Engineer: The target is a GreA/GreB family elongation factor from Aeromonas, possibly a single domain of it.
Target sequence: MPEIYLTKNGLLKLQRELKKLQDEIRECNREIGKTVSLDNDLRENPEFLALRTKVEYELPAKISLLSGILNNHVLVETTDHILSNECEFIGVGNAVFLEDDAGNERLVHILGFGESNPERAIASFDTPLAKALLDREIGDAVILPYQGKSVTYEVVAISRSPYLQ
Starting nanobody, numbered sequentially: QVQLQESGGGLVQAGGSLRLSCAASGNTSSINIVGWYRQAPGKEREFVAGIARDRTFYADSVKGRFTISRDNAKNTVYLQMNSLKPEDTAVYYCAAWDSRTNEFYWGQGTQVTVSS

Backbone model:
């Protein structure tokens, strides 16, 4: 299995999401019981069929995925890359400072599973954007998507991401 | 250890300007990257602007309106915020990265409130 990275903050968020899904199954089961009490022709009730699909398939699938990740992940803050203060090449947990040929700057934080957030300049390690950056060094040229086109950037600086604990 | 102190926050009308300052003290010889981050109520902290040696970096949402600059003699980094919008309302934090120790230092934050 490929390694799944989570930051400490990402782990906390996934734990909260797992709890929300578990609570949602409980609520949906309660609603199924209420609907059965009120409607004797369950095969023709779209609301009942939607609730059963959610409880029997959708929510269990999501819970299984998140539980698997929570049980089989690597914390970014505990990796050798972060603990050894490695900033000569790009790894998960780094902030990457980039500049294109026109002098336009770009910052990318490479973080863990499910943590992508374009507004905060965060790319999850398993995205094409992050994969193009991983293992690159200061001075390397990389091609990244920006606003629907491919742009060539130079890696200007690498630091520990301030989003890490 | 490095200590960061922000100043210059306040209340301003939309379209107005503010200048934030981040003064660094302590052992600053390995501080090569300084940045501004902000956190609005109910939102996560986000990058605003940064300076890495001689290069400046901006979030798309502030590009063209905000300017980061540095006064090395005073160990101070500034964020000039022009054409302010209500969406810029947040607590603004200064952060500095020490490349030798791989530690980020944070200031206490300064409130910026932009009224319509």
């Amino acid at each position: 299995m490929p390694e799944i990275y989570l930051t400490k903050n990402g782990l906390l968020k996934l734990q909260r999401e797992l709890k929300k899904l578990q609570d949602e199954i409980r609520e949906c089961n309660r609603e199924i019981g209420k609907t059965v009490s009120l409607d004797n022709d369950l095969r023709e009730n779209p609301e009942f069929l939607a609730l059963r699909t959610k409880v029997e398939y959708e929510l269990p699938a999501k819970i299984s995925l998140l539980s698997g990740i929570l049980n089989n992940h690597v914390l970014v803050e505990t990796t050798d890359h972060i603990l050894s203060n490695e900033c000569e090449f790009i790894g998960v947990g780094n902030a990457v400072f980039l500049e294109d040929d026109a002098g336009n700057e770009r910052l990318v934080h490479i973080l863990g599973f499910g943590e992508s957030n374009p507004e905060r300049a965060i790319a999850s390690f398993d995205t094409p954007l992050a994969k193009a950056l991983l293992d690159r060094e200061i001075g390397d040229a990389v091609i990244l998507p920006y606003q629907g086109k491919s742009v060539t950037y130079e890696v200007v600086a690498i630091s520990r991401s301030p989003y890490l604990q | 250890q490095v200590q960061l102190q922000e100043s210059g926050g306040g209340l301003v009308q939309a379209g107005g300007s503010l200048r934030l300052s981040c003064a660094a003290s302590g052992n600053t010889s390995s501080i090569n990257i300084v940045g501004w981050y902000r956190q609005a109520p109910g939102k996560e902290r986000e990058f605003v602007a940064g300076i890495a040696r001689d290069r400046t970096f901006y979030a798309d949402s502030v590009k063209g309106r905000f300017t980061i600059s540095r006064d090395n003699a005073k160990n101070t980094v500034y964020l000039q915020m022009n054409s302010l919008k209500p969406e810029d309302t947040a607590v603004y934090y200064c952060a500095a990265w020490d490349s030798r120790t791989n530690e980020f230092y944070w200031g206490q934050g300064t409130q910026v409130t932009v009224s319509s």
Every structure here, and every change in binding, is a computed prediction rather than a measurement.

Engineer: Take the starting design as the first incumbent. How does T101S, in CDR3, alter the way the binder recognises the target?

Analyst: Predicted recognition improves, so T101S becomes the incumbent. The binder's Thr101 only brushes the target's Asn85, and Ser101 makes no lasting contact at all. Elsewhere, the binder's Phe57 stops packing on Leu98 and its Asp60 loses a hydrogen bond to Tyr146. Contacts are lost, not gained, so they don't explain the improvement.

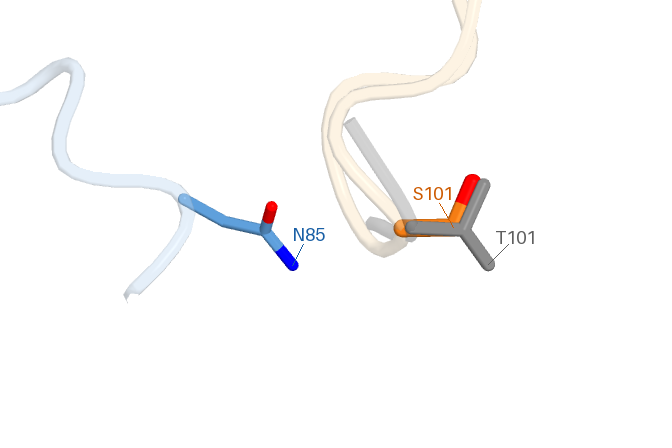
Close-up of T101S beside the target's Asn85, with the old side chain in gray, the new one in orange and the target's residues in blue. Dashes in these pictures mark polar contacts in a single prediction; the text counts only contacts that most of the models share.

Engineer: If we swap in the E103L variant, also in CDR3, does the binder hold onto the target any differently?

Analyst: Yes, it is predicted to lose hold, and by a wide margin. The incumbent stays. Glu103 has no steady contact with the target, and with Leu103 the model no longer settles on a trustworthy complex. The replacement trades a charged side chain for a greasy one, but with no contact to lose, the cause stays open.

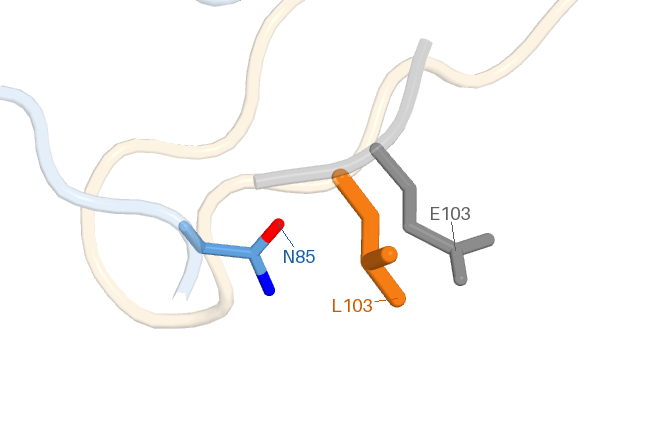
Close-up of E103L, with the target's Asn85 drawn.

Engineer: Does E103L + F104W disrupt the binder's association with the target?

Analyst: No, association is predicted to be promoted, and this variant is the new incumbent. Residue 103 still makes no steady contact. Next to it, Phe104 packs on the target's Pro162, whereas Trp104 packs on Pro162 and Gln165 and its side chain hydrogen-bonds to the backbone of Arg160. Phe57 also regains Leu98 and adds Val156, and Tyr58 gains a backbone hydrogen bond to Glu105. E103L fails without F104W, so the tryptophan appears to make the leucine workable, probably because its larger ring can both pack and hydrogen-bond. F104W alone is untested.

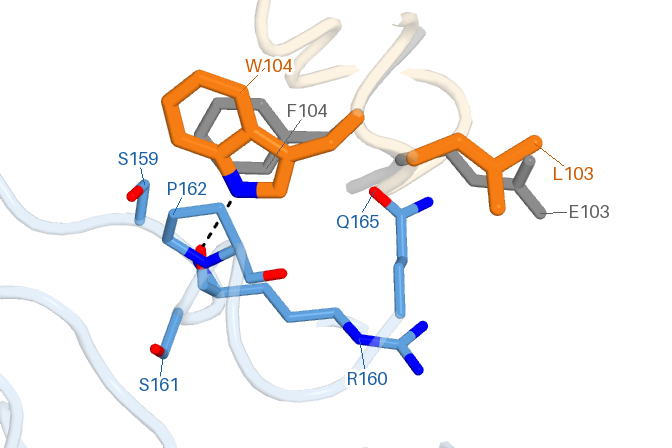
Close-up of E103L + F104W, with the target's Ser159, Arg160, Ser161, Pro162 and Gln165 drawn.

Engineer: Say whether I33S, in CDR1, hurts or helps the binder's binding to the target.

Analyst: It hurts, and badly, according to the predictions. The incumbent stays. Ile33 packs on the target's Phe97, and with Ser33 no reliable complex is predicted. A small polar side chain probably can't replace that hydrophobic contact.

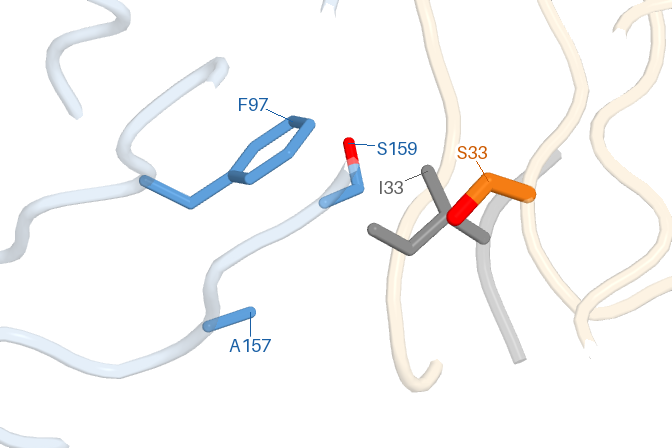
Close-up of I33S, with the target's Phe97, Ala157 and Ser159 drawn.

Engineer: Any binding penalty from Y58P, in CDR2?

Analyst: Yes, a predicted penalty, so the incumbent is kept. Tyr58 reaches the target's Glu105 through a backbone hydrogen bond, while Pro58 merely grazes that residue. Proline restricts the backbone, which may suit this position poorly.

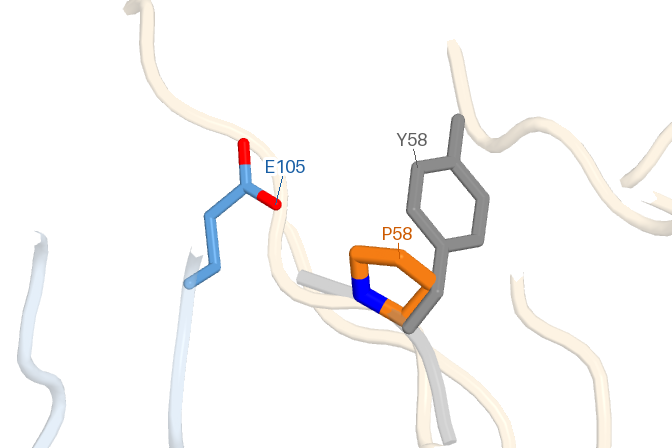
Close-up of Y58P, with the target's Glu105 drawn.

Engineer: Will N102Y, in CDR3, let the binder engage the target more strongly?

Analyst: No, about as strongly, by prediction, and the incumbent stays. The side chain of Asn102 hydrogen-bonds to the backbone of the target's Ile82 and packs on Asn85 and Arg160. Tyr102 keeps only the packing on Asn85. Elsewhere, the side chain of the binder's Arg53 gains a hydrogen bond to the backbone of Val156, while Tyr58 loses its backbone bond to Glu105. Gains and losses may roughly cancel. Losing the Tyr58 bond carries no net cost here, so that loss alone may not account for Y58P.

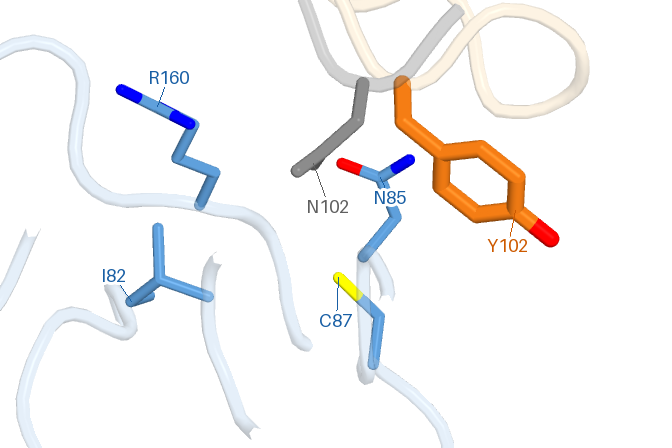
Close-up of N102Y, with the target's Ile82, Asn85, Cys87 and Arg160 drawn.

Engineer: How does L103I, in CDR3, alter the way the binder recognises the target?

Analyst: Predicted recognition is essentially unchanged, and the incumbent remains. Neither Leu103 nor Ile103 makes a steady contact with the target. The two are alike in size and greasiness, which fits the flat result.

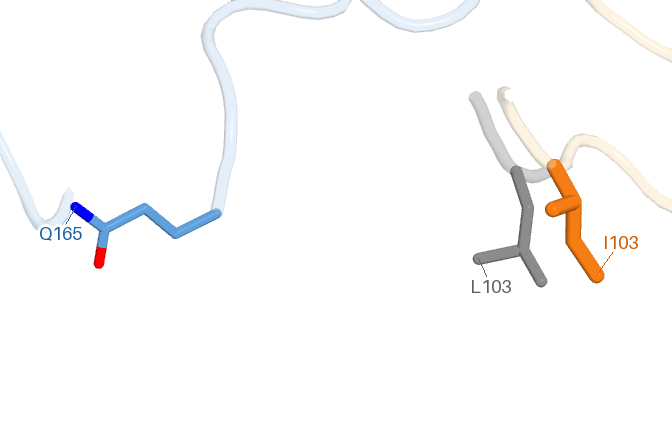
Close-up of L103I, with the target's Gln165 drawn.

Engineer: If we swap in the W97I variant, in CDR3, does the binder hold onto the target any differently?

Analyst: Yes, it is predicted to lose hold, so the incumbent stays. Trp97 packs on the target's Cys87 and Ser159, whereas Ile97 makes only marginal contact with Ser159 and Arg160. The changes elsewhere, at Arg53 and Tyr58, match those in N102Y, which is neutral. The likelier cause is therefore the loss of the broad tryptophan surface.

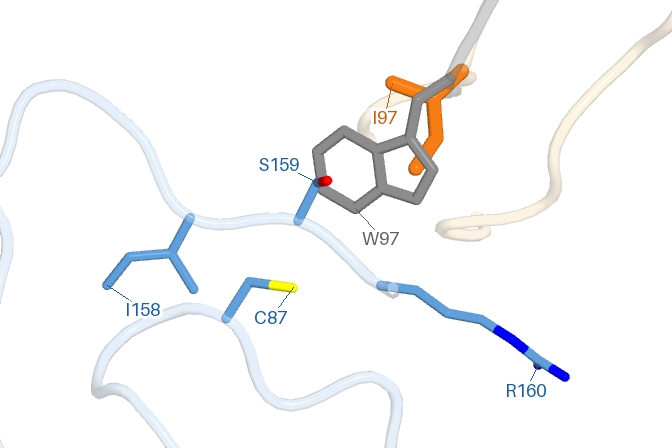
Close-up of W97I, with the target's Cys87, Ile158, Ser159 and Arg160 drawn.

Engineer: Does Y105E, in CDR3, disrupt the binder's association with the target?

Analyst: No, predicted association is unaffected, and the incumbent is retained. Neither Tyr105 nor Glu105 of the binder holds a steady contact, so there is probably little to disturb. The side chain of Asn102 does gain a hydrogen bond to the backbone of the target's Asn85, with no visible benefit.

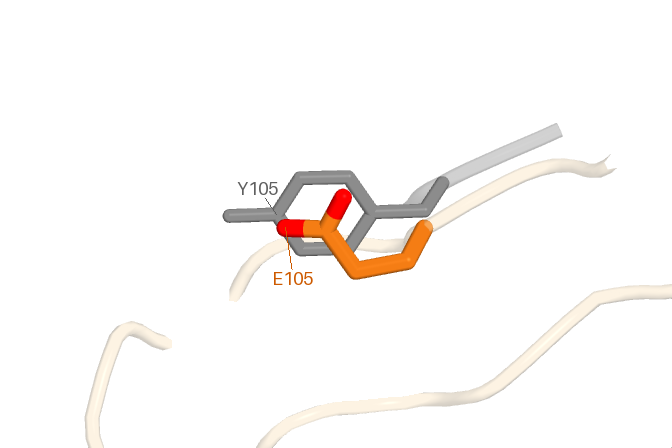
Close-up of Y105E, where no target residue is close enough to be drawn.

Engineer: Say whether F57L + W104F, in CDR2 and CDR3, hurts or helps the binder's binding to the target.

Analyst: It hurts severely, by prediction, and the incumbent stays. Phe57 packs on the target's Phe97, Leu98, Glu105, Arg106 and Val156, and Trp104 has the contacts described earlier. With both replaced, no dependable complex emerges. W104F on its own would recreate the failed E103L variant, so it is enough to explain the collapse. What F57L contributes can't be told.

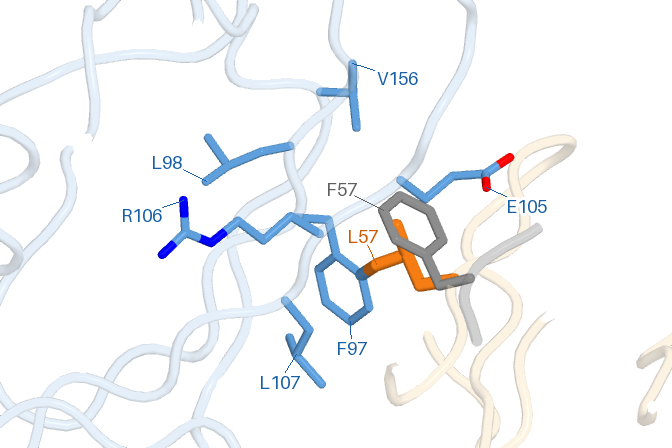
Close-up of F57L, with the target's Phe97, Leu98, Glu105, Arg106, Leu107 and Val156 drawn.

Engineer: Any binding penalty from N102Q + W104D, both in CDR3?

Analyst: Yes, a large predicted penalty, and the incumbent is unchanged. The contacts of Asn102 and Trp104 are replaced by a complex the model can't place with confidence. Aspartate lacks the aromatic surface that packs on Pro162, a plausible reason, but the two replacements aren't separated.

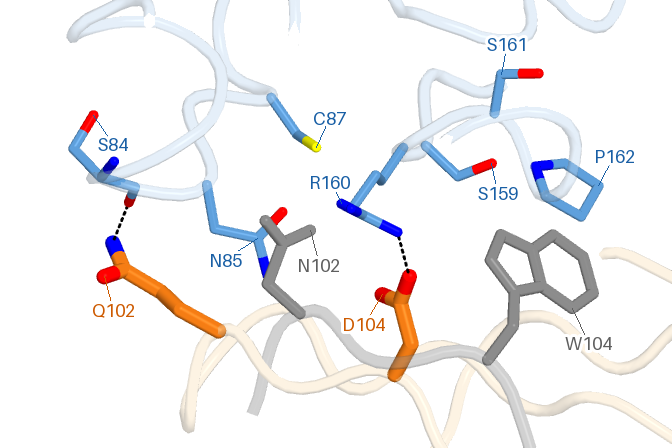
Close-up of N102Q + W104D, with the target's Ser84, Asn85, Cys87, Ser159, Arg160, Ser161 and Pro162 drawn.

Engineer: Will T28I, in CDR1, let the binder engage the target more strongly?

Analyst: Yes, more strongly, according to the predictions, and T28I joins the incumbent. Neither Thr28 nor Ile28 steadily contacts the target. The side chain of Asn102 gains a hydrogen bond to the backbone of Arg160, but nothing shows how residue 28 would cause that.

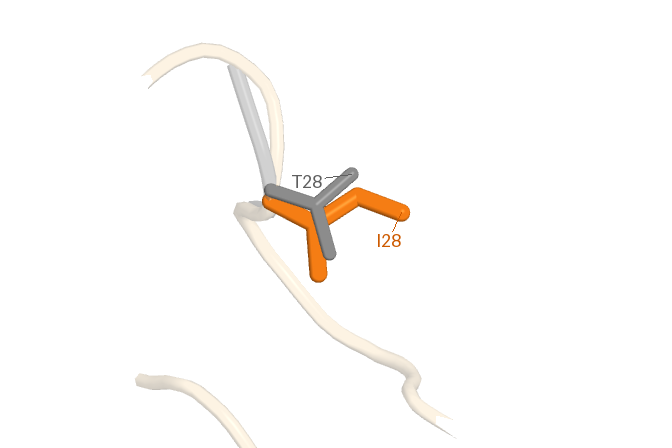
Close-up of T28I, where no target residue is close enough to be drawn.

Engineer: How does N32K + S101I, in CDR1 and CDR3, alter the way the binder recognises the target?

Analyst: Predicted recognition improves, and the pair is carried forward as the new incumbent. Residue 32 has no steady contact before or after, and residue 101 just touches the target's Asn85 either way. The contacts don't explain the gain, or show which replacement matters.

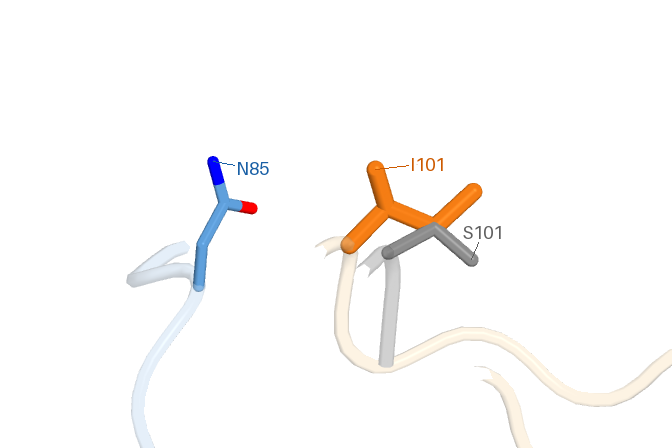
Close-up of S101I, with the target's Asn85 drawn.

Engineer: If we swap in the R55N + I101Y variant, in CDR2 and CDR3, does the binder hold onto the target any differently?

Analyst: Yes, its hold is predicted to weaken, so the incumbent stays. Arg55 packs on the target's Glu99 and forms a salt bridge with it, while Asn55 manages a hydrogen bond. Residue 101 still only skims Asn85. Elsewhere, the binder's Lys63 loses its salt bridge with Glu105, and Trp104 loses its packing and backbone hydrogen bond to Gln165. Losing the positive charge opposite Glu99 is a likely factor, though I101Y may contribute.

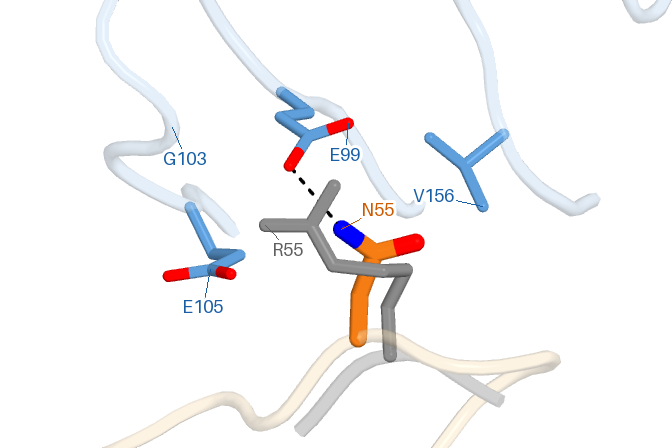
Close-up of R55N, with the target's Glu99, Gly103, Glu105 and Val156 drawn.

Engineer: Does T56G + L103E, in CDR2 and CDR3, disrupt the binder's association with the target?

Analyst: Yes, association is predicted to be strongly disrupted, and the incumbent stands. Residue 56 grazes the target's Glu105 either way. Leu103, which now packs on Gln165, gives way to a glutamate that barely reaches Arg160. Trp97 gains packing on Arg160, and the side chain of Asn102 gains a hydrogen bond to the backbone of Asn85. Against that, Glu44 loses a hydrogen bond to Asn9, Ala52 its packing on Phe97, and Phe57 its packing on Val156. Losing the greasy contact at 103 may matter, but T56G isn't ruled out.

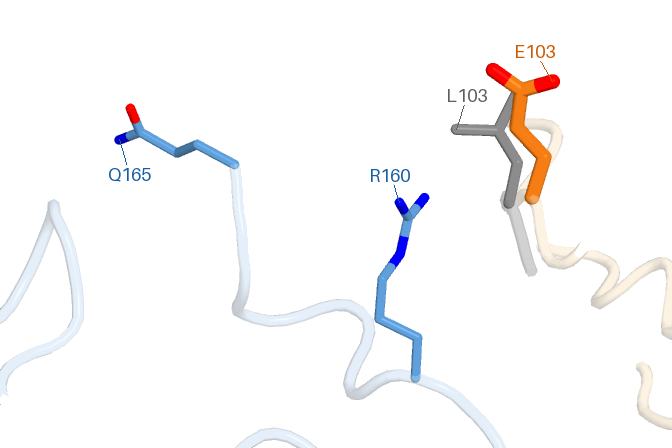
Close-up of L103E, with the target's Arg160 and Gln165 drawn.

Engineer: Which design is best overall?

Analyst: The N32K + S101I variant, still the incumbent. Against the start it carries T28I + N32K + T101I + E103L + F104W, and its predicted binding is far better.
Final design: QVQLQESGGGLVQAGGSLRLSCAASGNISSIKIVGWYRQAPGKEREFVAGIARDRTFYADSVKGRFTISRDNAKNTVYLQMNSLKPEDTAVYYCAAWDSRINLWYWGQGTQVTVSS

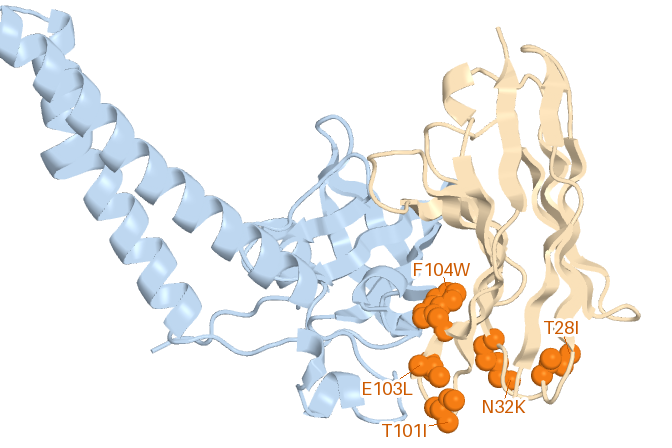
The whole final complex, with the target in pale blue, the binder in pale orange and the side chains that differ from the start as orange spheres.

Engineer: So what does this target want from a binder?

Analyst: The predictions favor a hydrophobic side chain at 33, against the target's Phe97; serine there fails. Phe57 packs on the same residue and is worth keeping, though F57L is never tested alone. Position 97 wants tryptophan's broad surface against Cys87 and Ser159.

Position 104 wants tryptophan, beside Arg160, Pro162 and Gln165. With leucine at 103, phenylalanine at 104 is not enough, and aspartate fails in a joint variant. Leucine or isoleucine suits 103 once Trp104 is present; glutamate there looks risky, again from a joint variant.

Charge should complement the target: Arg55 faces Glu99, Lys63 faces Glu105, and Glu44 faces Lys13 and Arg120. Only the first is probed, and not in isolation. Proline at 58 is best avoided. Position 102 accepts asparagine or tyrosine, and 105 tolerates tyrosine or glutamate. The gains involving 28, 32 and 101 are worth keeping, but their contacts offer no rule to generalise.